# A minibinder for a Streptomyces DUF4262 domain-containing protein

The target is a DUF4262 domain-containing protein from Streptomyces.

Target sequence: MTTAAPVDDRLLAALAVTIQRCGHAVYADCDPLMVDPTTAYTVGFHAEERSSGYELAIIGMPPRAAARALNDVSDRLWSIPGAFLQPDMILLDVQGYTAKLRPADDSSFLVLSHALYEHKAPALQVLIADPNGFFPDDPAYSNGINGQRLL

Starting binder sequence: MRRRLLLELPLERGRIVVIEEDEGGEVRIYAYVPASAPDALADAVVARIARDYAIRSLAFLRIRDERGRPYTLYILRGTRRPR

A model of the two together, with the target as the first chain:
Amino acid sequence: MTTAAPVDDRLLAALAVTIQRCGHAVYADCDPLMVDPTTAYTVGFHAEERSSGYELAIIGMPPRAAARALNDVSDRLWSIPGAFLQPDMILLDVQGYTAKLRPADDSSFLVLSHALYEHKAPALQVLIADPNGFFPDDPAYSNGINGQRLL
Amino acid sequence: MRRRLLLELPLERGRIVVIEEDEGGEVRIYAYVPASAPDALADAVVARIARDYAIRSLAFLRIRDERGRPYTLYILRGTRRPR
């Protein structure tokens, strides 16, 4: 005997087809009108060769800005022959910011990516430096973007 | 499931197209926005959608049309707002 739950897989199906043809998506659980920090992450990026198996995530930006920042990181890998994403990389001028790629302690927040691929991938969090060059994981961090929780 | 066109706006290079898919209790909205469109216009499209729909999530995909022109596809999920 099987208990059926209402499950709508149409978003997953649309994403799967489009990602296969066009590359990864960026996803956010947020109200697009909000000015408050939100978590955004890539879906399908971990399957791209130069990702080193990671999805990327960012907290503290509106959704469109987050998508531009995550795509900026991914685009740099493809512009440099032989470049692969590495933990703790520092990238200059990501949408005007200095960024560091910190391994997330727990990638369970990647709900849509894990549902689509039916496995877990690790994540690198894109941390944005404050004006003095300190990142949120540094005690000296003080005046940067609000709401950059460590994942 | 029902589909309907919410917006079609011709631009110099491409067009903005917004399509609603209604699934009974939730809607999905596909907004095709040329990558060349100004940020303010892209923001205005999303804001217009959010006035009529309580949106709970977005996905962004970079796609190309049949002529190779770059677009951002927005997939928004939510419910219709009352009124």
């Amino acid at each position: 005997m099987t208990t059926a739950a209402p499950v709508d897989d149409r978003l997953l199906a649309a994403l799967a087809v489009t990602i296969q043809r066009c590359g990864h998506a960026v996803y956010a659980d947020c109200d697009p009108l909000m000015v408050d920090p939100t978590t955004a992450y890539t879906v399908g990026f971990h399957a791209e060769e130069r990702s080193s198996g990671y999805e990327l995530a960012i907290i503290g930006m509106p959704p469109r800005a987050a998508a531009r920042a995550l795509n900026d990181v991914s685009d740099r890998l493809w512009s440099i022959p032989g470049a692969f994403l590495q933990p703790d990389m520092i990238l200059l001028d990501v949408q005007g910011y200095t960024a560091k790629l910190r391994p997330a302690d727990d990638s369970s927040f990647l709900v849509l990516s894990h549902a689509l691929y039916e496995h877990k991938a690790p994540a690198l969090q894109v941390l944005i430096a404050d004006p003095n060059g300190f990142f949120p994981d540094d005690p000296a961090y003080s005046n940067g973007i609000n709401g950059q929780r460590l994942l | 499931m029902r589909r309907r066109l919410l917006l079609e706006l011709p631009l110099e290079r491409g067009r903005i197209v917004v399509i609603e898919e209604d699934e009974g209790g939730e809607v999905r909205i596909y907004a095709y926005v040329p990558a060349s469109a100004p940020d303010a216009l892209a923001d205005a499209v999303v804001a217009r959608i959010a006035r009529d729909y309580a949106i709970r999530s977005l996905a962004f995909l970079r796609i190309r049309d049949e002529r190779g022109r770059p677009y951002t596809l927005y997939i928004l999920r939510g419910t219709r707002r009352p009124r």

All structures and effects on binding described here are a prediction model's estimates, presumably reasonable but not measured.

## The binder's helix and strands

The first design, A42L+R62K, ranks far lower than the start. In the starting binder, A42 of helix 1 rests against target R64, while R62 of strand 4 lies against target N71 and forms a salt bridge with target D75. The variant cannot be placed reliably on the target. Leucine may crowd the helix contact, or lysine may substitute poorly for arginine's broad guanidinium group.

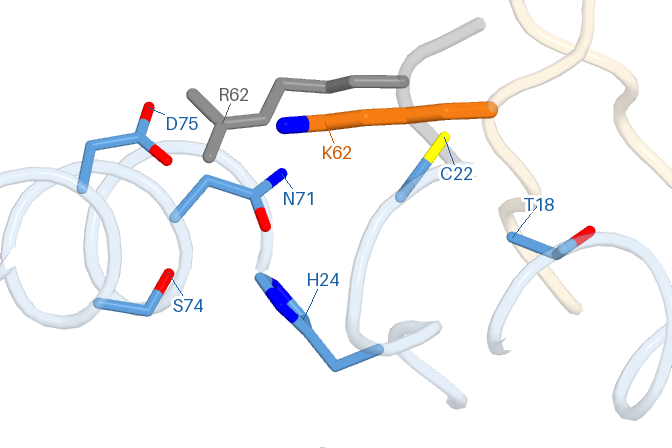
R62K near target N71 and D75, with the old side chain in gray, the new one in orange and target residues in blue. In every panel, a dashed line is a polar contact in that particular model; only those that persist from model to model count as bonds in the text.

R28V+D39F, also made from the start, is predicted to be very harmful. Binder R28, on strand 3, originally pairs with target D8 and touches target R10 and L11. Binder D39, on helix 1, holds target R64 through a salt bridge and a backbone hydrogen bond. No dependable pose emerges, plausibly because hydrophobic side chains can replace neither charge pair.

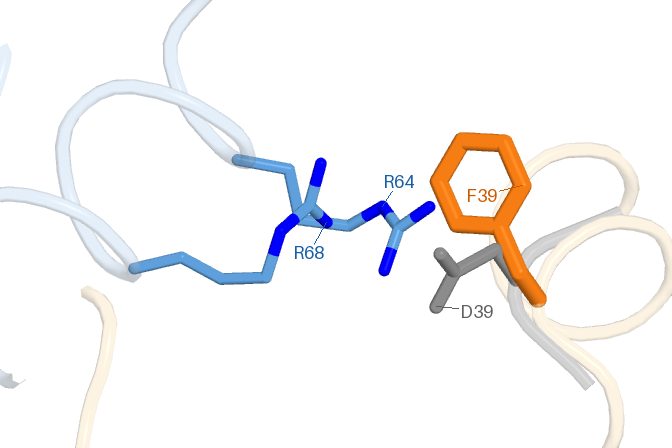
D39F beside target R64 and R68, with the variant laid onto the earlier design's pose.

For D39N+F60R+I63E+R77S, the predicted effect is strongly negative. Besides neutralizing binder position 39, the mutations replace strand 4's F60, which lies among target V26, P63, R64 and A67, and I63, which touches target C22. Binder R77, on strand 5, only grazes the target. An arginine at position 60 could be repelled by target R64, but the variant's placement is too uncertain to identify a cause.

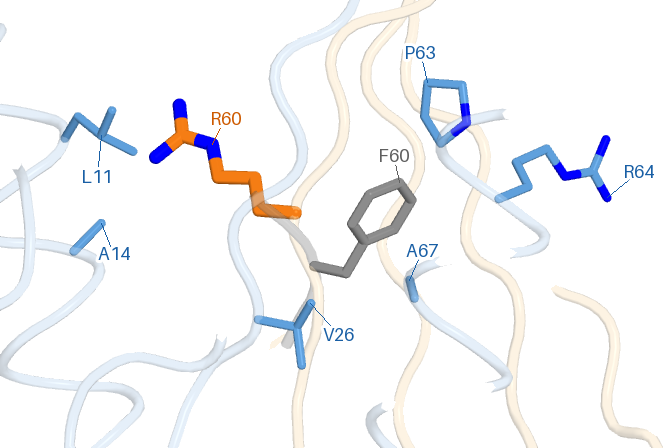
F60R with target V26, P63, R64 and A67.

Y74N ranks higher than the start and becomes the running best. On binder strand 5, a tyrosine leaning on target R64 gives way to an asparagine that hydrogen-bonds to it. The helix contacts shift too: binder D39 lets go of target R64, binder V46 settles against that arginine, and binder D43 gains a salt bridge with target R68. The small amide seems to offer the arginine both a polar partner and room to adjust.

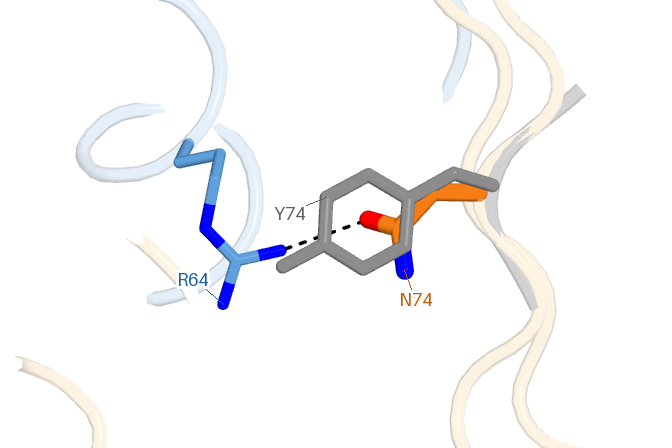
Y74N beside target R64.

## Where binder and target strands pair

Adding E23D+A59L+F60G+I75R is predicted to diminish binding greatly. In the running best, the binder's loop residue E23 sits near the like charge of target D8, binder A59 skims target V26 and Y27, and binder I75 touches target L11. The model finds no convincing arrangement for the variant. Glycine may loosen strand 4 where its backbone bonds to target V26, and arginine may be a poor neighbor for the target's leucine.

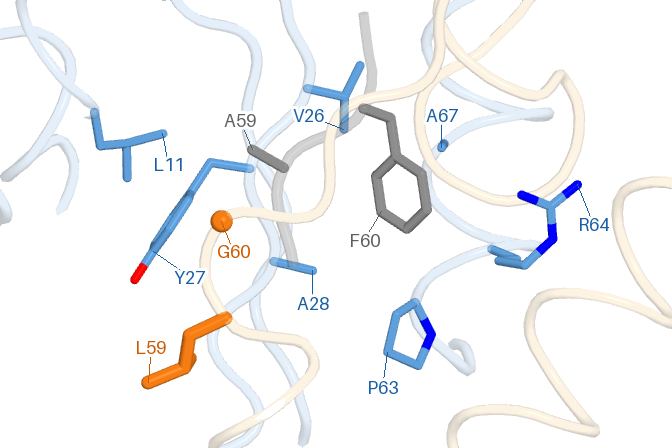
F60G+A59L near target V26, Y27 and R64, with the variant superimposed on the earlier pose.

D43N+R56Y+A59L+L61I ranks far below the running best. Binder position 43 trades salt bridges with target R64 and R68 for a hydrogen bond to R64, and binder V46 and N74 lose that arginine, although D39 regains it. On strand 4, position 56 loses its backbone bonds to target C30 and D31. Binder L59 now reaches target L15 and Y27, while I61 gives up target L15. The lost charge and backbone pairing probably outweigh the new packing.

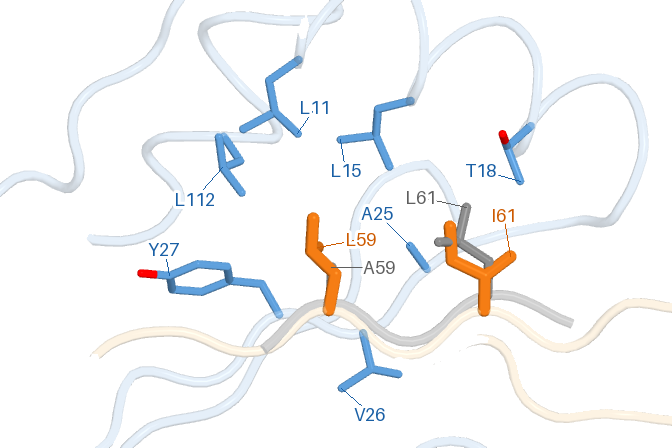
L61I+A59L with target L15, T18, A25 and Y27.

D39N+F60Y is predicted to boost binding, and both mutations are carried forward. Binder N39 rests against target R68, which the aspartate only brushed. Binder Y60 keeps the backbone bond to target V26 and the contacts with target R64 and A67, but its packing no longer extends to V26 and P63. Elsewhere, binder R77 gains a salt bridge with target D8, and binder E23 is no longer close to that acid. The benefit may lie in these indirect changes, and neither mutation can be credited alone.

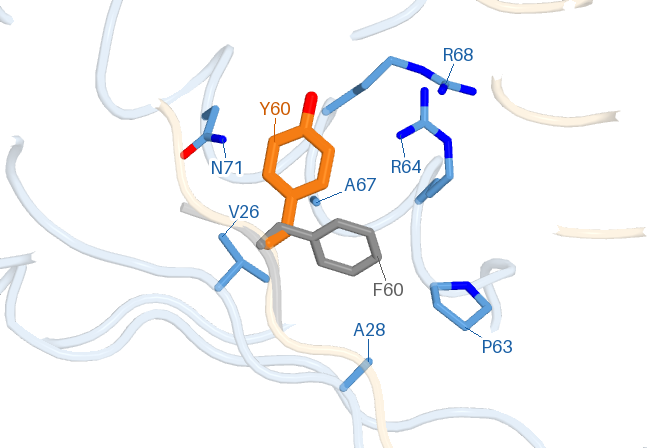
F60Y among target V26, P63, R64 and A67.

## The binder's loops and the length of strand 4

E66D is predicted to be harmless but no help, so it is not kept. This binder loop position has no lasting contact with the target as either acid, and shortening the side chain preserves its charge.

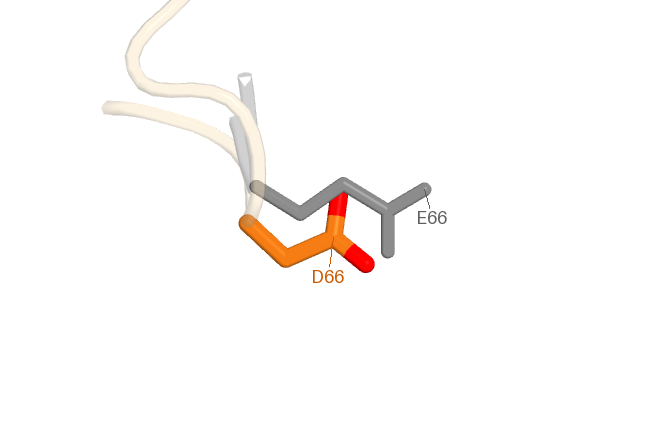
E66D, with no target residue close enough to be drawn.

S36E+L58F+I63E+P82R is more likely to bind, by the model, and becomes the running best. Binder F58 retains the backbone bond to target A28 and spreads its packing from target P63 to A28 and R64 as well. Binder E63 exchanges a contact with target C22 for a hydrogen bond to target T18 and a salt bridge with target R21. Binder Y30 also gains a hydrogen bond to target R10, and binder I55 meets target C30. Loop positions 36 and 82 make no stable contact before or after, so the strand mutations are the likelier contributors.

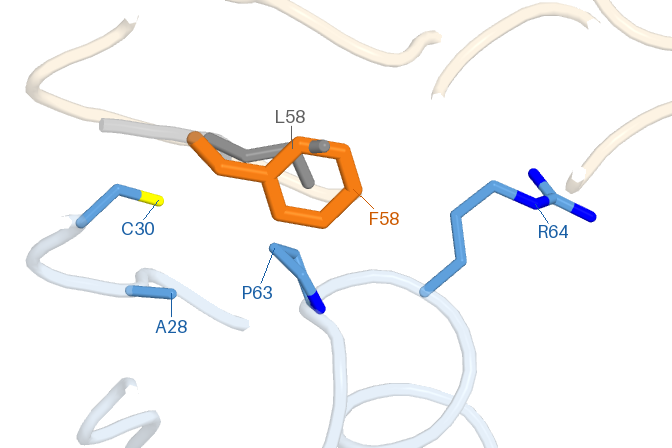
L58F with target A28, C30, P63 and R64.

A42D+D43Q+Y60M+L61Y has a large negative predicted effect. Binder A42 has only a glancing contact to lose, but D43Q removes the charge that pairs with target R64 and R68. On strand 4, Y60M removes the ring beside target R64 and A67, and L61Y puts a bigger residue where leucine fits against target L15 and T18. With no trustworthy pose, lost charge pairing and crowding remain conjectures.

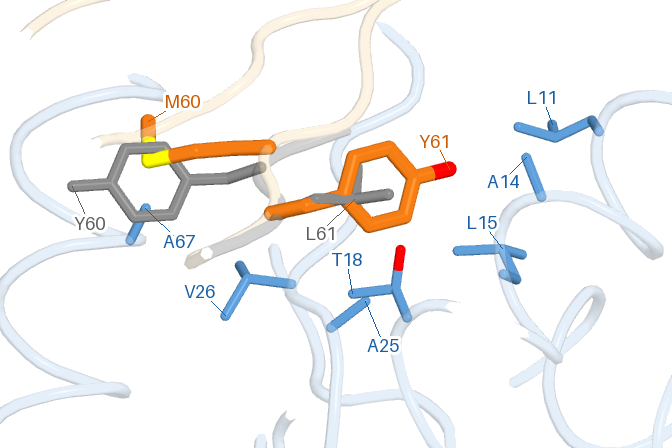
Y60M+L61Y near target L15, T18, V26 and A67.

## Around the target's C30 loop and R10

R56V ranks about level with the running best and is not adopted. Valine keeps both the backbone bond to target C30 and the contact with target P32. This part of binder strand 4 appears to work largely through its main chain, with little need for a positive charge.

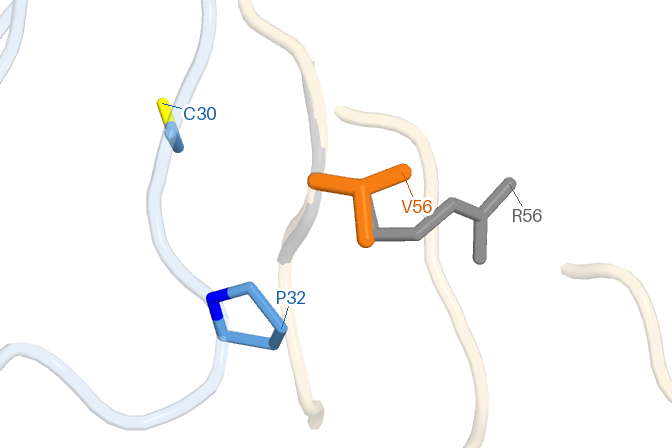
R56V beside target C30 and P32.

At the neighboring position, I55W is predicted to be harmful. The binder's isoleucine sits against target C30, whereas tryptophan only skims target C30 and P32. Binder R81 also loses its hydrogen bond to the backbone of target P32. The bulky indole may be hard to accommodate beside this loop.

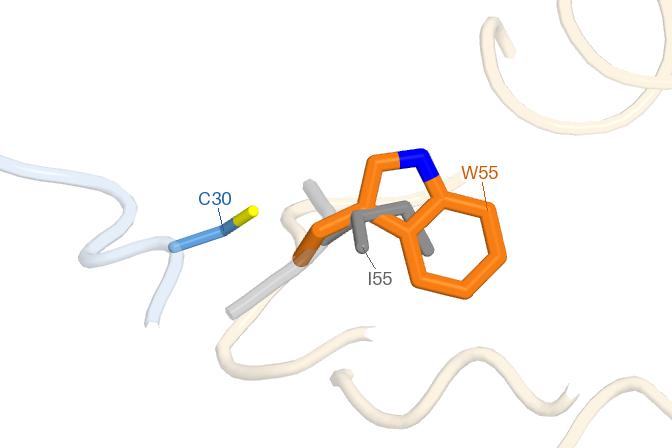
I55W beside target C30.

With I55Y, the predicted effect is neutral, and isoleucine stays. Tyrosine preserves the contact with target C30. The site therefore accepts an aromatic residue, which suggests that tryptophan's difficulty is one of size or shape.

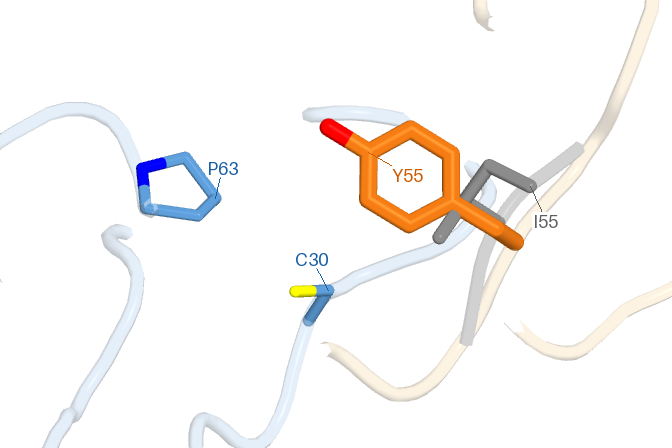
I55Y beside target C30.

E21F+E23D+I55W+I75V is less likely to bind than the running best, by the model. Binder E21, on strand 2, and E23 both lose their salt bridges with target R10, although F21 still lies against it. Binder R28 and Y30 lose their hold on that arginine too, while V75 and A59 gain contact with target L11. Here binder W55 does reach target C30 and P63, so touching the loop is not sufficient. Stripping polar partners from target R10 is a plausible cost, alongside any from the tryptophan.

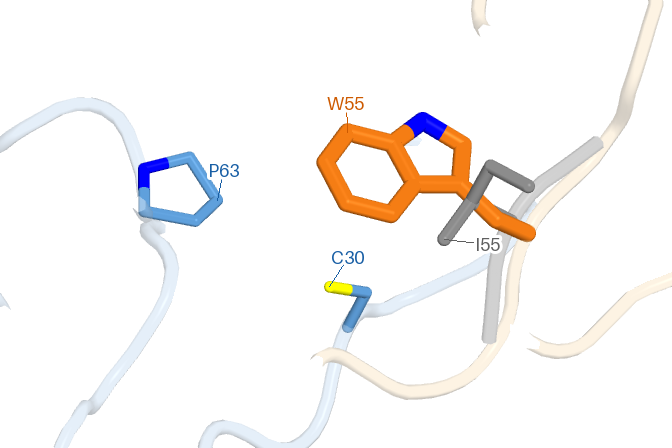
I55W with target C30 and P63.

## The target's arginines and their neighbors

E23L+R28W+D43I+E63L is predicted to diminish binding sharply. Each mutation replaces a salt-bridging residue with a hydrophobic one: binder E23 pairs with target R10, R28 with target D8, D43 with target R64 and R68, and E63 with target R21. The model cannot settle on a complex, as might be expected if these charged patches need complementary partners.

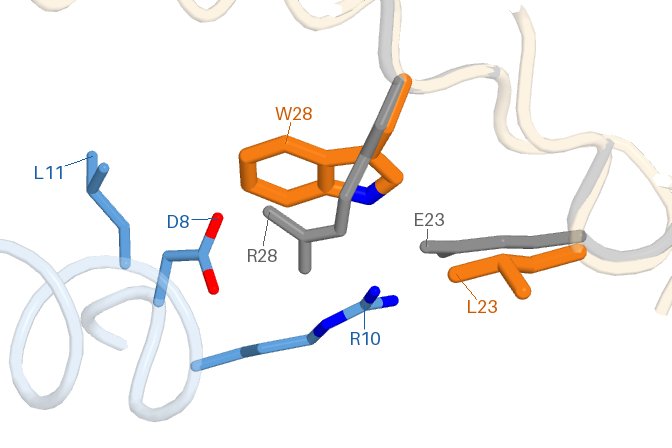
R28W+E23L near target D8, R10 and L11, with the variant overlaid on the earlier pose.

E23D+N39D+Y60F+R67D ranks about the same, leaving the running best in place. The shorter binder D23 loses the salt bridge with target R10, while D39 gains one with target R68. Binder F60 recovers packing against target V26 and P63, F58 exchanges target A28 and R64 for C30, and loop position 67 still has no regular partner. Gains and losses may cancel, and the earlier N39 and Y60 appear dispensable in this setting.

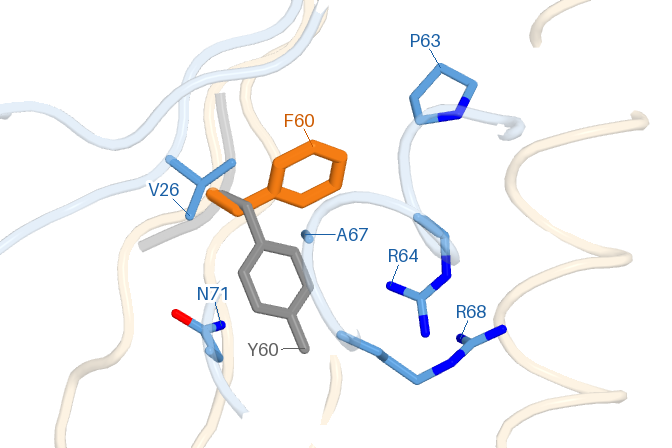
Y60F among target V26, P63, R64 and A67.

Y60D makes no appreciable difference to predicted binding and is not retained. The aspartate keeps the backbone bond to target V26 and still touches target A67, though it no longer lies against target R64. Binder E63 also loses its packing with target T18. An aromatic ring seems unnecessary at this position in the running best, provided the strands remain paired.

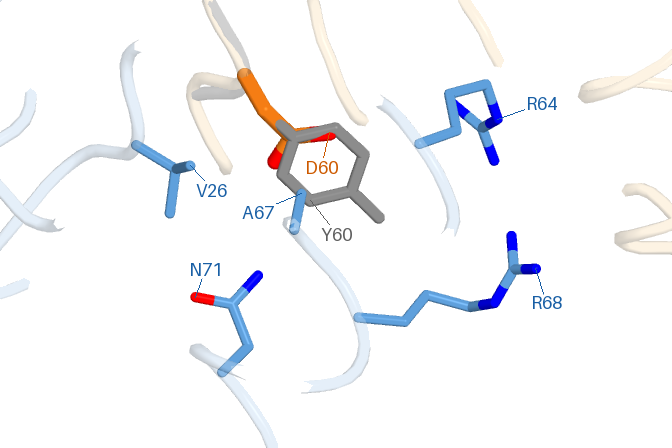
Y60D near target V26, R64 and A67.

D43Y+Y60M ranks far lower than the running best. Binder M60 preserves the tyrosine's contacts, but Y43 merely brushes target R64, and the salt bridges with target R64 and R68 disappear. A new hydrogen bond from binder N39 to target R68 does not appear to compensate. Since position 60 tolerates even aspartate, the loss of D43 is the likelier cause, though it is not tested alone.

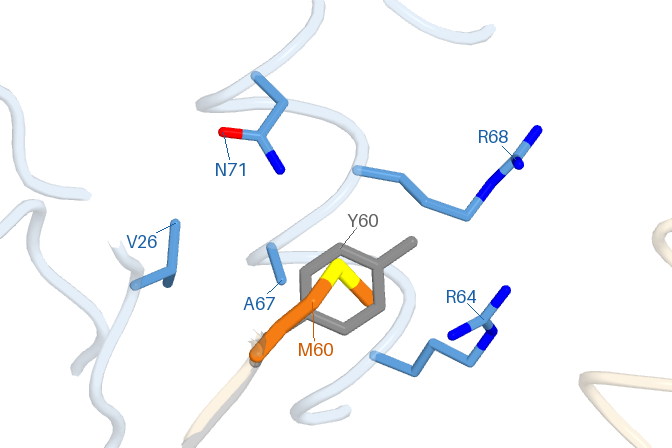
Y60M with target V26, R64, A67 and R68.

A42G is predicted to be harmless, with no gain to carry forward. Both alanine and glycine at this binder helix position barely reach target R64, so the methyl group seems to add little to the interface.

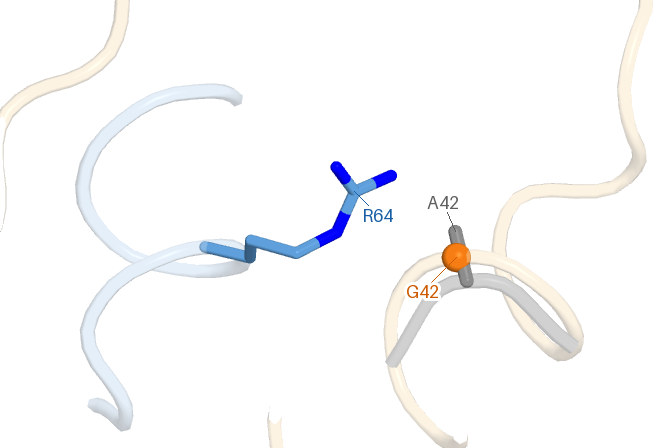
A42G near target R64.

## The interface as a whole

The best design overall carries S36E+D39N+L58F+F60Y+I63E+Y74N+P82R. It ranks far higher than the start, and its interface is predicted with confidence.

Final binder sequence: MRRRLLLELPLERGRIVVIEEDEGGEVRIYAYVPAEAPNALADAVVARIARDYAIRSFAYLRERDERGRPYTLNILRGTRRRR

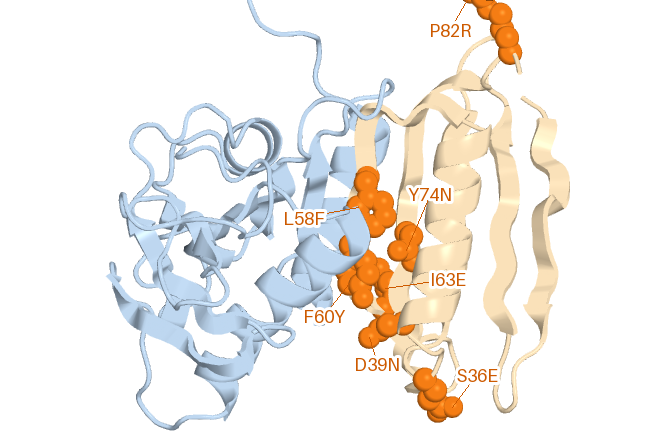
The whole final complex, with the target in pale blue, the binder in pale orange and the side chains that differ from the start as orange spheres.

The predictions favor a binder that pairs a strand with the target, bonding the backbone of its positions 56, 58 and 60 to target C30, A28 and V26. Side chains along this strand have some freedom. Position 55 accepts isoleucine or tyrosine, 56 arginine or valine, and 60 tyrosine, phenylalanine or aspartate. Phenylalanine at 58, against target P63 and R64, and glutamate at 63, facing target T18 and R21, are favored as part of a joint change. Binder L61 supplies hydrophobic contact with target L15.

Around the strand, the predictions favor polar and oppositely charged partners for the target's charged residues. The best-isolated gain is a small hydrogen-bonding asparagine at binder position 74, beside target R64. An acid at binder position 43 serves both target R64 and R68, and every design that replaces it ranks far lower, though always with other mutations present. Binder E21, E23 and Y30 complement target R10, binder R28 and R77 pair with target D8, and binder R62 pairs with target D75.

The changes to avoid, by the model, are tryptophan at binder position 55 and the exchange of salt-bridging residues for hydrophobic ones. Glycine, arginine and methionine at position 60, leucine at 59 and replacements for L61 also warrant caution, although they appear only in poorly ranked combinations and their individual effects are unknown.